# Side-chain swaps in a minibinder against a Tumebacillus PTS EIIA protein

The target was the PTS EIIA type-1 domain-containing protein from Tumebacillus.

Target sequence: MSLIIRQATLQDFAPIHKLLTTAGLSTAGLGDHIQNYLAVENPNEGKIVGTVGLEIYTEHERLYGLMRSLVLENSTLQAKMGMELLRLFFAYAETKELMALYLFTKSTGIDLFIHMGFSTVEADALPACISQSPSFLAYEGQEITAMVHAYKSTTYPHGHVDIVGN

Starting minibinder sequence: RIKVSLKPASGSVSKARFEEIKRAVRRVMKSRGLTDLGRPENIEEFFRVAARLLRRYGLSDVLFIFQYD

All structures and effects on binding described here were computed rather than measured, and they may be mistaken.

## Arg48 to Glu

Swapping Arg48 to Glu, in the binder's second helix, weakened the modelled interaction. The arginine had lain against target Glu94 and Thr95, forming a salt bridge with Glu94. The variant could not be placed reliably on the target, but the likely trouble was that an attractive charge pair became a repulsive one. The starting design remained the baseline.

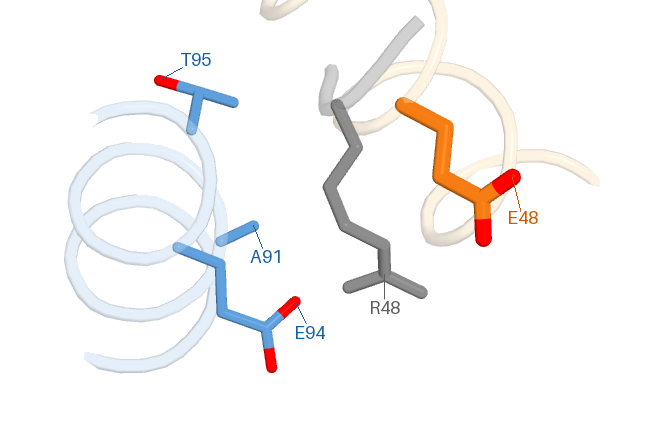
Arg48 to Glu, overlaid on the earlier pose near target Ala91, Glu94 and Thr95, with the old side chain gray, the new one orange and target residues blue. Only one of the repeated predictions is pictured each time, with dashes for its possible hydrogen bonds; the discussion ignores those that don't recur across predictions.

## Glu44 to Tyr and Asp69 to His

With Glu44 changed to Tyr and Asp69 to His, the modelled interaction became much weaker. On the second helix, binder Glu44 had paired with target Arg87 and rested against Ala91, while the binder's terminal Asp69 had hydrogen-bonded to target Ser2. Losing the salt bridge was a plausible cost, though the variant's pose was uncertain and the swaps could not be judged separately.

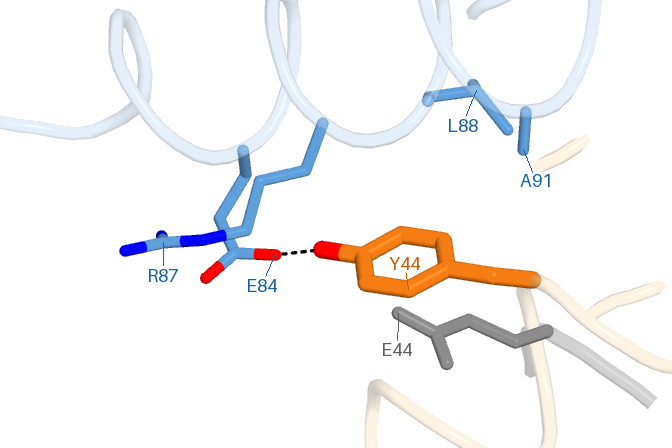
Glu44 to Tyr, with target Glu84, Arg87, Leu88 and Ala91.

## Glu44 to Gln and Arg52 to Tyr

Combining Glu44 to Gln with Arg52 to Tyr also weakened the modelled interaction sharply. Glutamine kept roughly the shape of glutamate but lacked the charge to pair with target Arg87. Binder Arg52, two turns along the helix, had made no consistent contact. That pointed toward the lost acid, but with no dependable pose, the tyrosine could not be cleared.

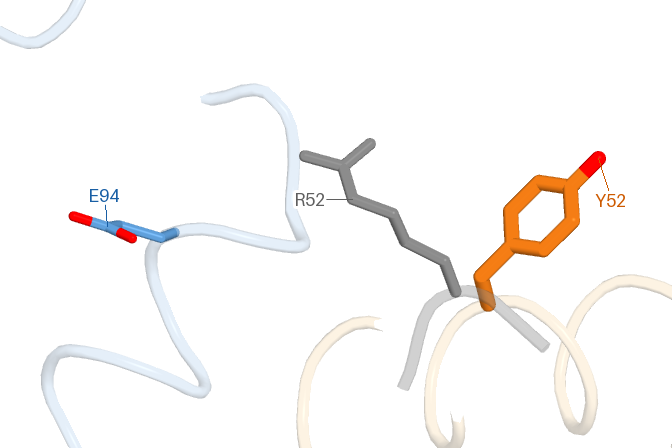
Arg52 to Tyr, overlaid on the earlier pose near target Glu94.

## Arg52 to Phe, Val62 to Leu and Leu63 to Tyr

A far weaker modelled interaction followed from swapping Arg52 to Phe, Val62 to Leu and Leu63 to Tyr. In the binder's second strand, Val62 had grazed target Gln7 and Leu63 had leaned on target Thr9. Larger side chains may have crowded this end of the strand, although the variant's placement was too uncertain to show it.

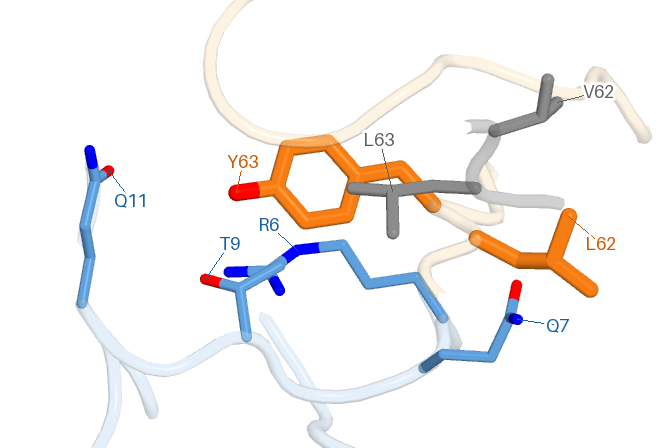
Leu63 to Tyr and Val62 to Leu, overlaid on the earlier pose beside target Arg6, Gln7, Thr9 and Gln11.

## Phe47 to Ile

On its own, Phe47 to Ile made the modelled interaction weaker. The ring had reached from the binder's second helix to target Ala91 and Tyr92. No trustworthy pose emerged for the variant, but isoleucine is shorter and branches near the backbone, so it probably fitted this nonpolar patch less well.

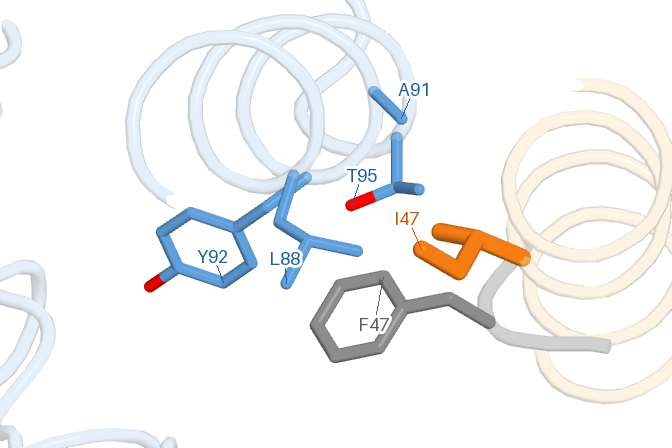
Phe47 to Ile, with target Leu88, Ala91, Tyr92 and Thr95.

## Phe47 to Met, Arg55 to Lys and Asp69 to Val

The modelled interaction weakened greatly when Phe47 went to Met, Arg55 to Lys and Asp69 to Val. Binder Arg55 had hydrogen-bonded to the backbone of target Thr95 and formed a salt bridge with Glu97. Lysine kept the charge but offered less reach. The variant also gave up the ring at 47 and the acid that had bonded to target Ser2, and without a clear pose the loss could not be apportioned.

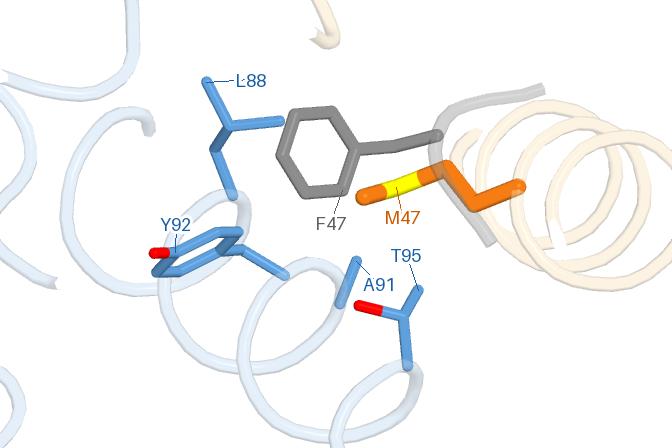
Phe47 to Met, with target Leu88, Ala91, Tyr92 and Thr95.

## Phe64 to Ala and Asp69 to Leu

Phe64 to Ala together with Asp69 to Leu left the modelled interaction much weaker. Binder Phe64 had made a backbone hydrogen bond to target Gln7, which alanine could in principle keep, whereas leucine had no polar side chain to offer target Ser2. Alanine also favors strands less than phenylalanine does. Either effect might have mattered, but the variant had no reliable placement to inspect.

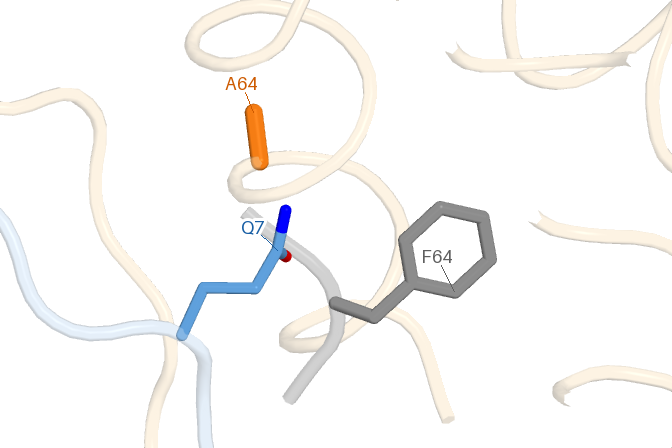
Phe64 to Ala, overlaid on the earlier pose beside target Gln7.

## Phe47 to Leu and Val62 to Ala

Changing Phe47 to Leu and Val62 to Ala produced a far weaker modelled interaction. Binder Val62 had only brushed target Gln7, so the removal of the ring from target Ala91 and Tyr92 was the more obvious suspect. Alanine may also have loosened the binder's strand, and the doubtful pose left the question open.

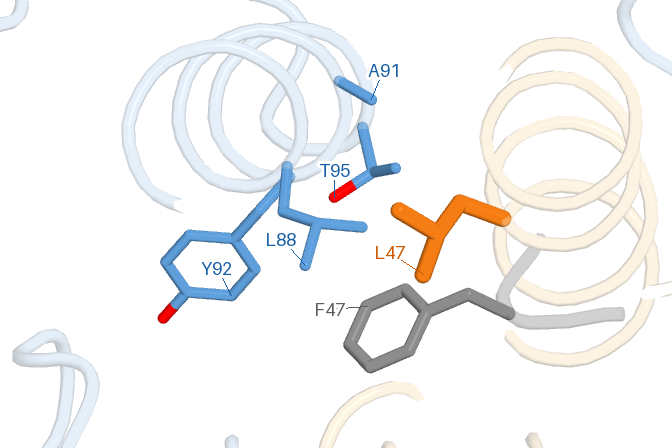
Phe47 to Leu, with target Leu88, Ala91, Tyr92 and Thr95.

## Lys7 to Arg

Swapping Lys7 to Arg, in the binder's first strand, strengthened the modelled interaction. Neither side chain made a persistent contact with the target, so the contacts did not explain the gain. This variant replaced the starting design as the baseline.

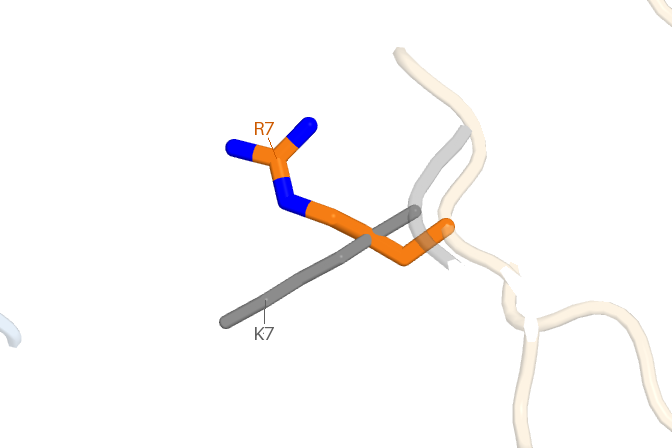
Lys7 to Arg on the binder, with no target residue near enough to be drawn.

## Phe47 to Met and Gln67 to Glu

Against the new baseline, Phe47 to Met with Gln67 to Glu gave a weaker modelled interaction. Methionine still met target Ala91 and Tyr92 and reached Thr95 as well. Binder Gln67 had hydrogen-bonded to target Ser2 and lain against Ile4, but in this variant glutamate only skimmed target Leu3 and Ile4. The looser strand end may have contributed, though either swap could have caused it, and the pair was dropped.

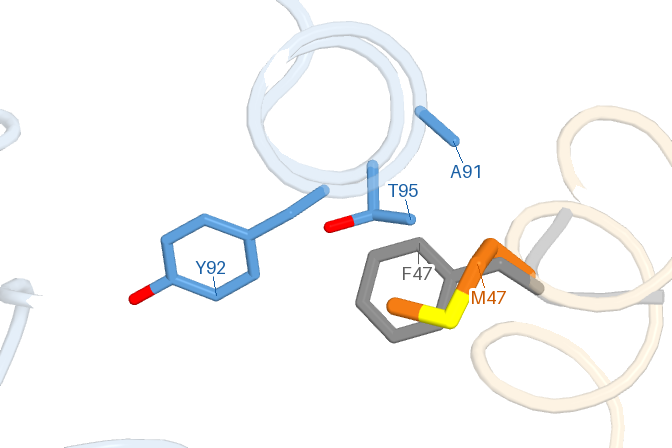
Phe47 to Met, with the old binder overlaid on the new pose near target Ala91, Tyr92 and Thr95.

## Pro40 to Gln and Phe64 to Ile

With Pro40 changed to Gln and Phe64 to Ile, the modelled interaction became much stronger. Early in the binder's second helix, proline had scarcely reached target Arg87, whereas glutamine lay against it and hydrogen-bonded to target Glu84. Isoleucine, a good strand former, preserved the backbone bond to target Gln7. The new contacts suggested a role for Gln40, but neither swap was tested alone. Both joined Arg7 in the baseline.

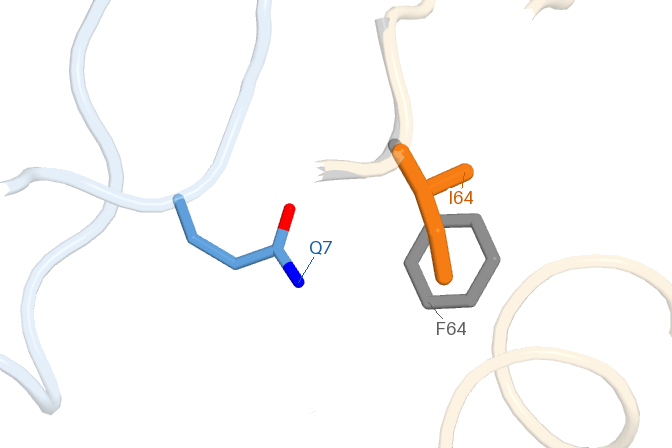
Phe64 to Ile, with target Gln7.

## Phe47 to Tyr

The modelled interaction got weaker when Phe47 was swapped to Tyr. In this baseline, phenylalanine sat among target Leu38, Leu88 and Tyr92, and tyrosine held only the latter two. Target Gln7 also lost its contact with binder Leu63 and its backbone bond with binder Ile64. The added hydroxyl may have been awkward to accommodate, shifting the nearby strand. Phenylalanine stayed.

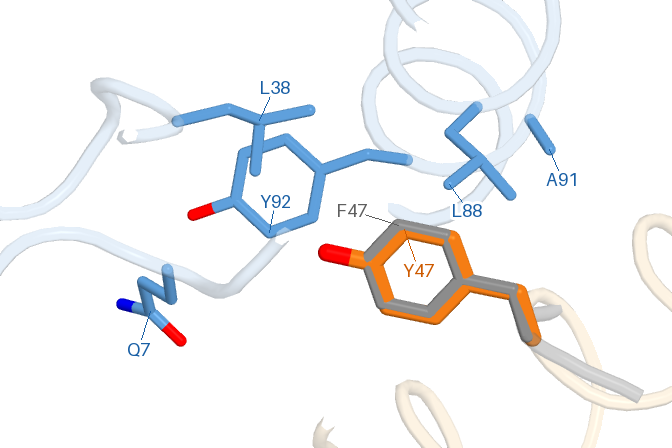
Phe47 to Tyr, with target Gln7, Leu38, Leu88, Ala91 and Tyr92.

## Arg7 to Trp, Arg48 to Gln and Gln67 to Ile

Arg7 to Trp, Arg48 to Gln and Gln67 to Ile together weakened the modelled interaction severely. Binder Arg7 now lay near the like charge of target Arg6, so replacing it might have brought relief. However, glutamine at 48 could not keep the salt bridge to target Glu94, and isoleucine at 67 had no polar group for target Ser2. These were plausible costs, as was the bulk of tryptophan, but no convincing pose was available to distinguish them.

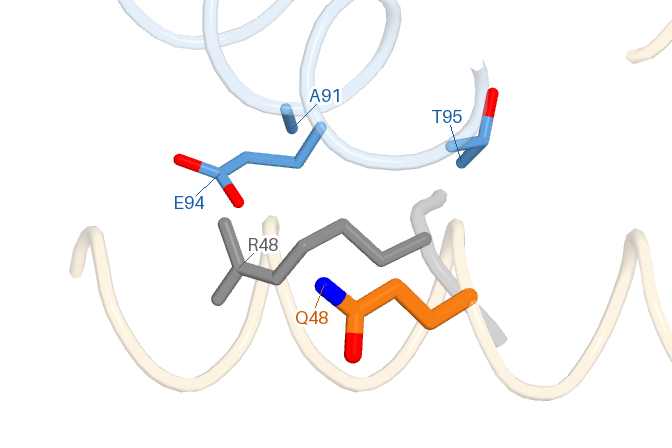
Arg48 to Gln, with target Ala91, Glu94 and Thr95.

## Ile43 to Val, Phe66 to Ala and Gln67 to Glu

A stronger modelled interaction came from swapping Ile43 to Val, Phe66 to Ala and Gln67 to Glu. Valine, like isoleucine before it, only grazed target Leu88. Alanine kept the backbone pairing with target Ile5 but gave up the ring's contacts with Ile5 and Leu88. This time glutamate retained both the hydrogen bond to target Ser2 and the contact with Ile4.

Elsewhere, binder Glu44 gained a salt bridge with target Arg87 and a contact with Leu88, and binder Gln40 settled against target Glu84, while binder Phe47 lost target Leu38 and Tyr92. Removing bulk may have let the helix reseat, though no single swap could be credited. All three entered the baseline.

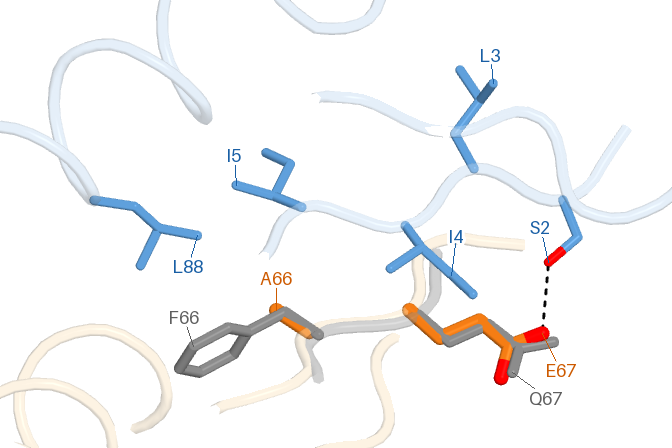
Phe66 to Ala and Gln67 to Glu, with target Ser2, Leu3, Ile4, Ile5 and Leu88.

## Leu63 to Phe

Leu63 to Phe made the modelled interaction weaker. Leucine had contacted both Gln7 and Thr9 of the target, while the ring kept only Thr9, and binder Glu44 also slipped off target Leu88. A larger, more rigid side chain probably suited this spot less well, and leucine was retained.

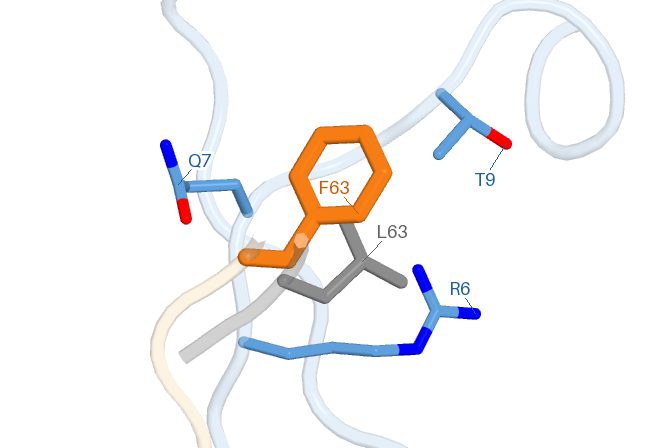
Leu63 to Phe, with target Arg6, Gln7 and Thr9.

## Arg27 to Glu and Ala51 to Thr

After Arg27 to Glu and Ala51 to Thr, the modelled interaction was essentially unchanged. Position 27, in the binder's first helix, had no lasting target contact with either charge. Threonine at 51 rested on target Tyr92 and Thr95 just as alanine had, suggesting room for a slightly larger residue. Neither swap was carried forward.

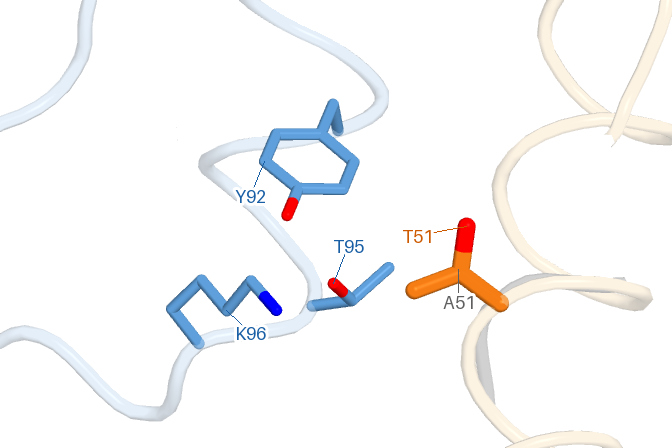
Ala51 to Thr, with target Tyr92, Thr95 and Lys96.

## Phe47 to Met and Ala66 to Phe

Pairing Phe47 to Met with Ala66 to Phe weakened the modelled interaction. Both residues gained contacts: methionine added target Ala91 and Tyr92 to Leu88, and the restored ring covered target Ile5 and Leu88. Yet binder Gln40 lost its packing against target Arg87, as did binder Glu44 against target Leu88. The local gains may have come at the expense of how the helix sat, and the baseline stood.

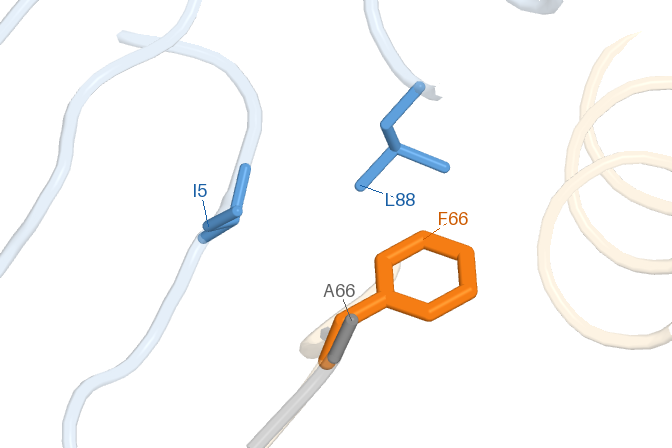
Ala66 to Phe, with target Ile5 and Leu88.

## Arg48 to Asn, Arg52 to Tyr and Glu67 to Phe

The modelled interaction was far weaker once Arg48 went to Asn, Arg52 to Tyr and Glu67 to Phe. In the baseline, both arginines formed salt bridges with target Glu94 and touched Thr95, while binder Glu67 hydrogen-bonded to target Ser2. The variant's position could not be established, but leaving Glu94 without either positive partner was a likely cost, perhaps compounded by the nonpolar ring at 67.

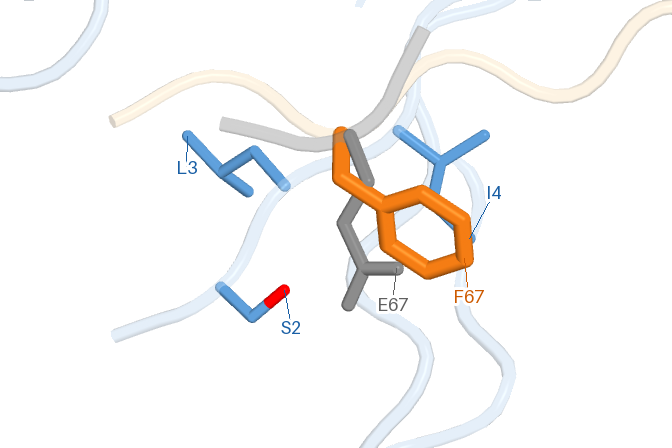
Glu67 to Phe, overlaid on the earlier pose beside target Ser2, Leu3 and Ile4.

## The resulting design

The best design carried Lys7 to Arg, Pro40 to Gln, Ile43 to Val, Phe64 to Ile, Phe66 to Ala and Gln67 to Glu. Its modelled interaction was much stronger than that of the starting design, and its interface was predicted with confidence.

Final sequence: RIKVSLRPASGSVSKARFEEIKRAVRRVMKSRGLTDLGRQENVEEFFRVAARLLRRYGLSDVLIIAEYD

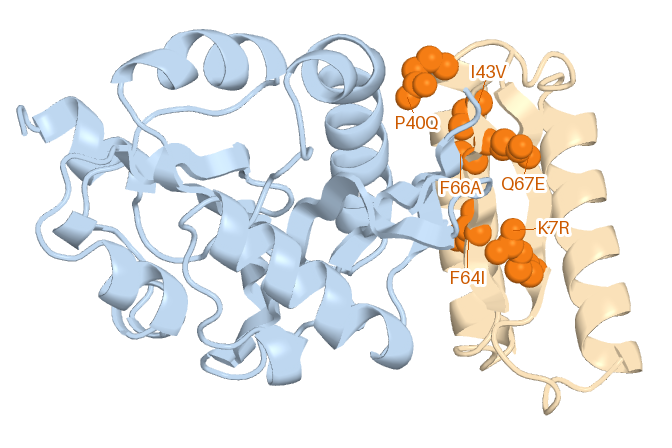
The whole final complex, with the target pale blue, the binder pale orange and side chains that differ from the start as orange spheres.

## What this target wanted from a binder

The predictions favored a binder strand paired with the target's N-terminal strand, through backbone hydrogen bonds from binder Ile64, Ala66 and Tyr68 to target Gln7, Ile5 and Leu3. Binder Tyr68, which was never varied, also lay against target Ile5, Met81, Glu84 and Leu88. Along the binder strand, leucine was preferred to phenylalanine at 63, alanine sufficed at 66 alongside its companion swaps, and either glutamine or glutamate at 67 could bond to target Ser2.

On the binder's second helix, the predictions favored complementary polar groups around a nonpolar center. Gln40 lay against target Glu84 and Arg87, binder Glu41 and Glu44 paired with that same arginine, binder Arg48 and Arg52 paired with target Glu94, and binder Arg55 bonded to the backbone of target Thr95. In the center, a small residue fitted at 51 and phenylalanine did best at 47, although only isoleucine and tyrosine were compared with it in isolation.

The changes to avoid, by these predictions, were reversing the charge at binder position 48, replacing Phe47 and putting a ring at 63. Neutralizing 44 or 48 also looked costly, but was seen only in combined swaps. Extra contacts at one residue did not guarantee stronger predicted binding, which seemed to depend on the helix and strand sitting well together.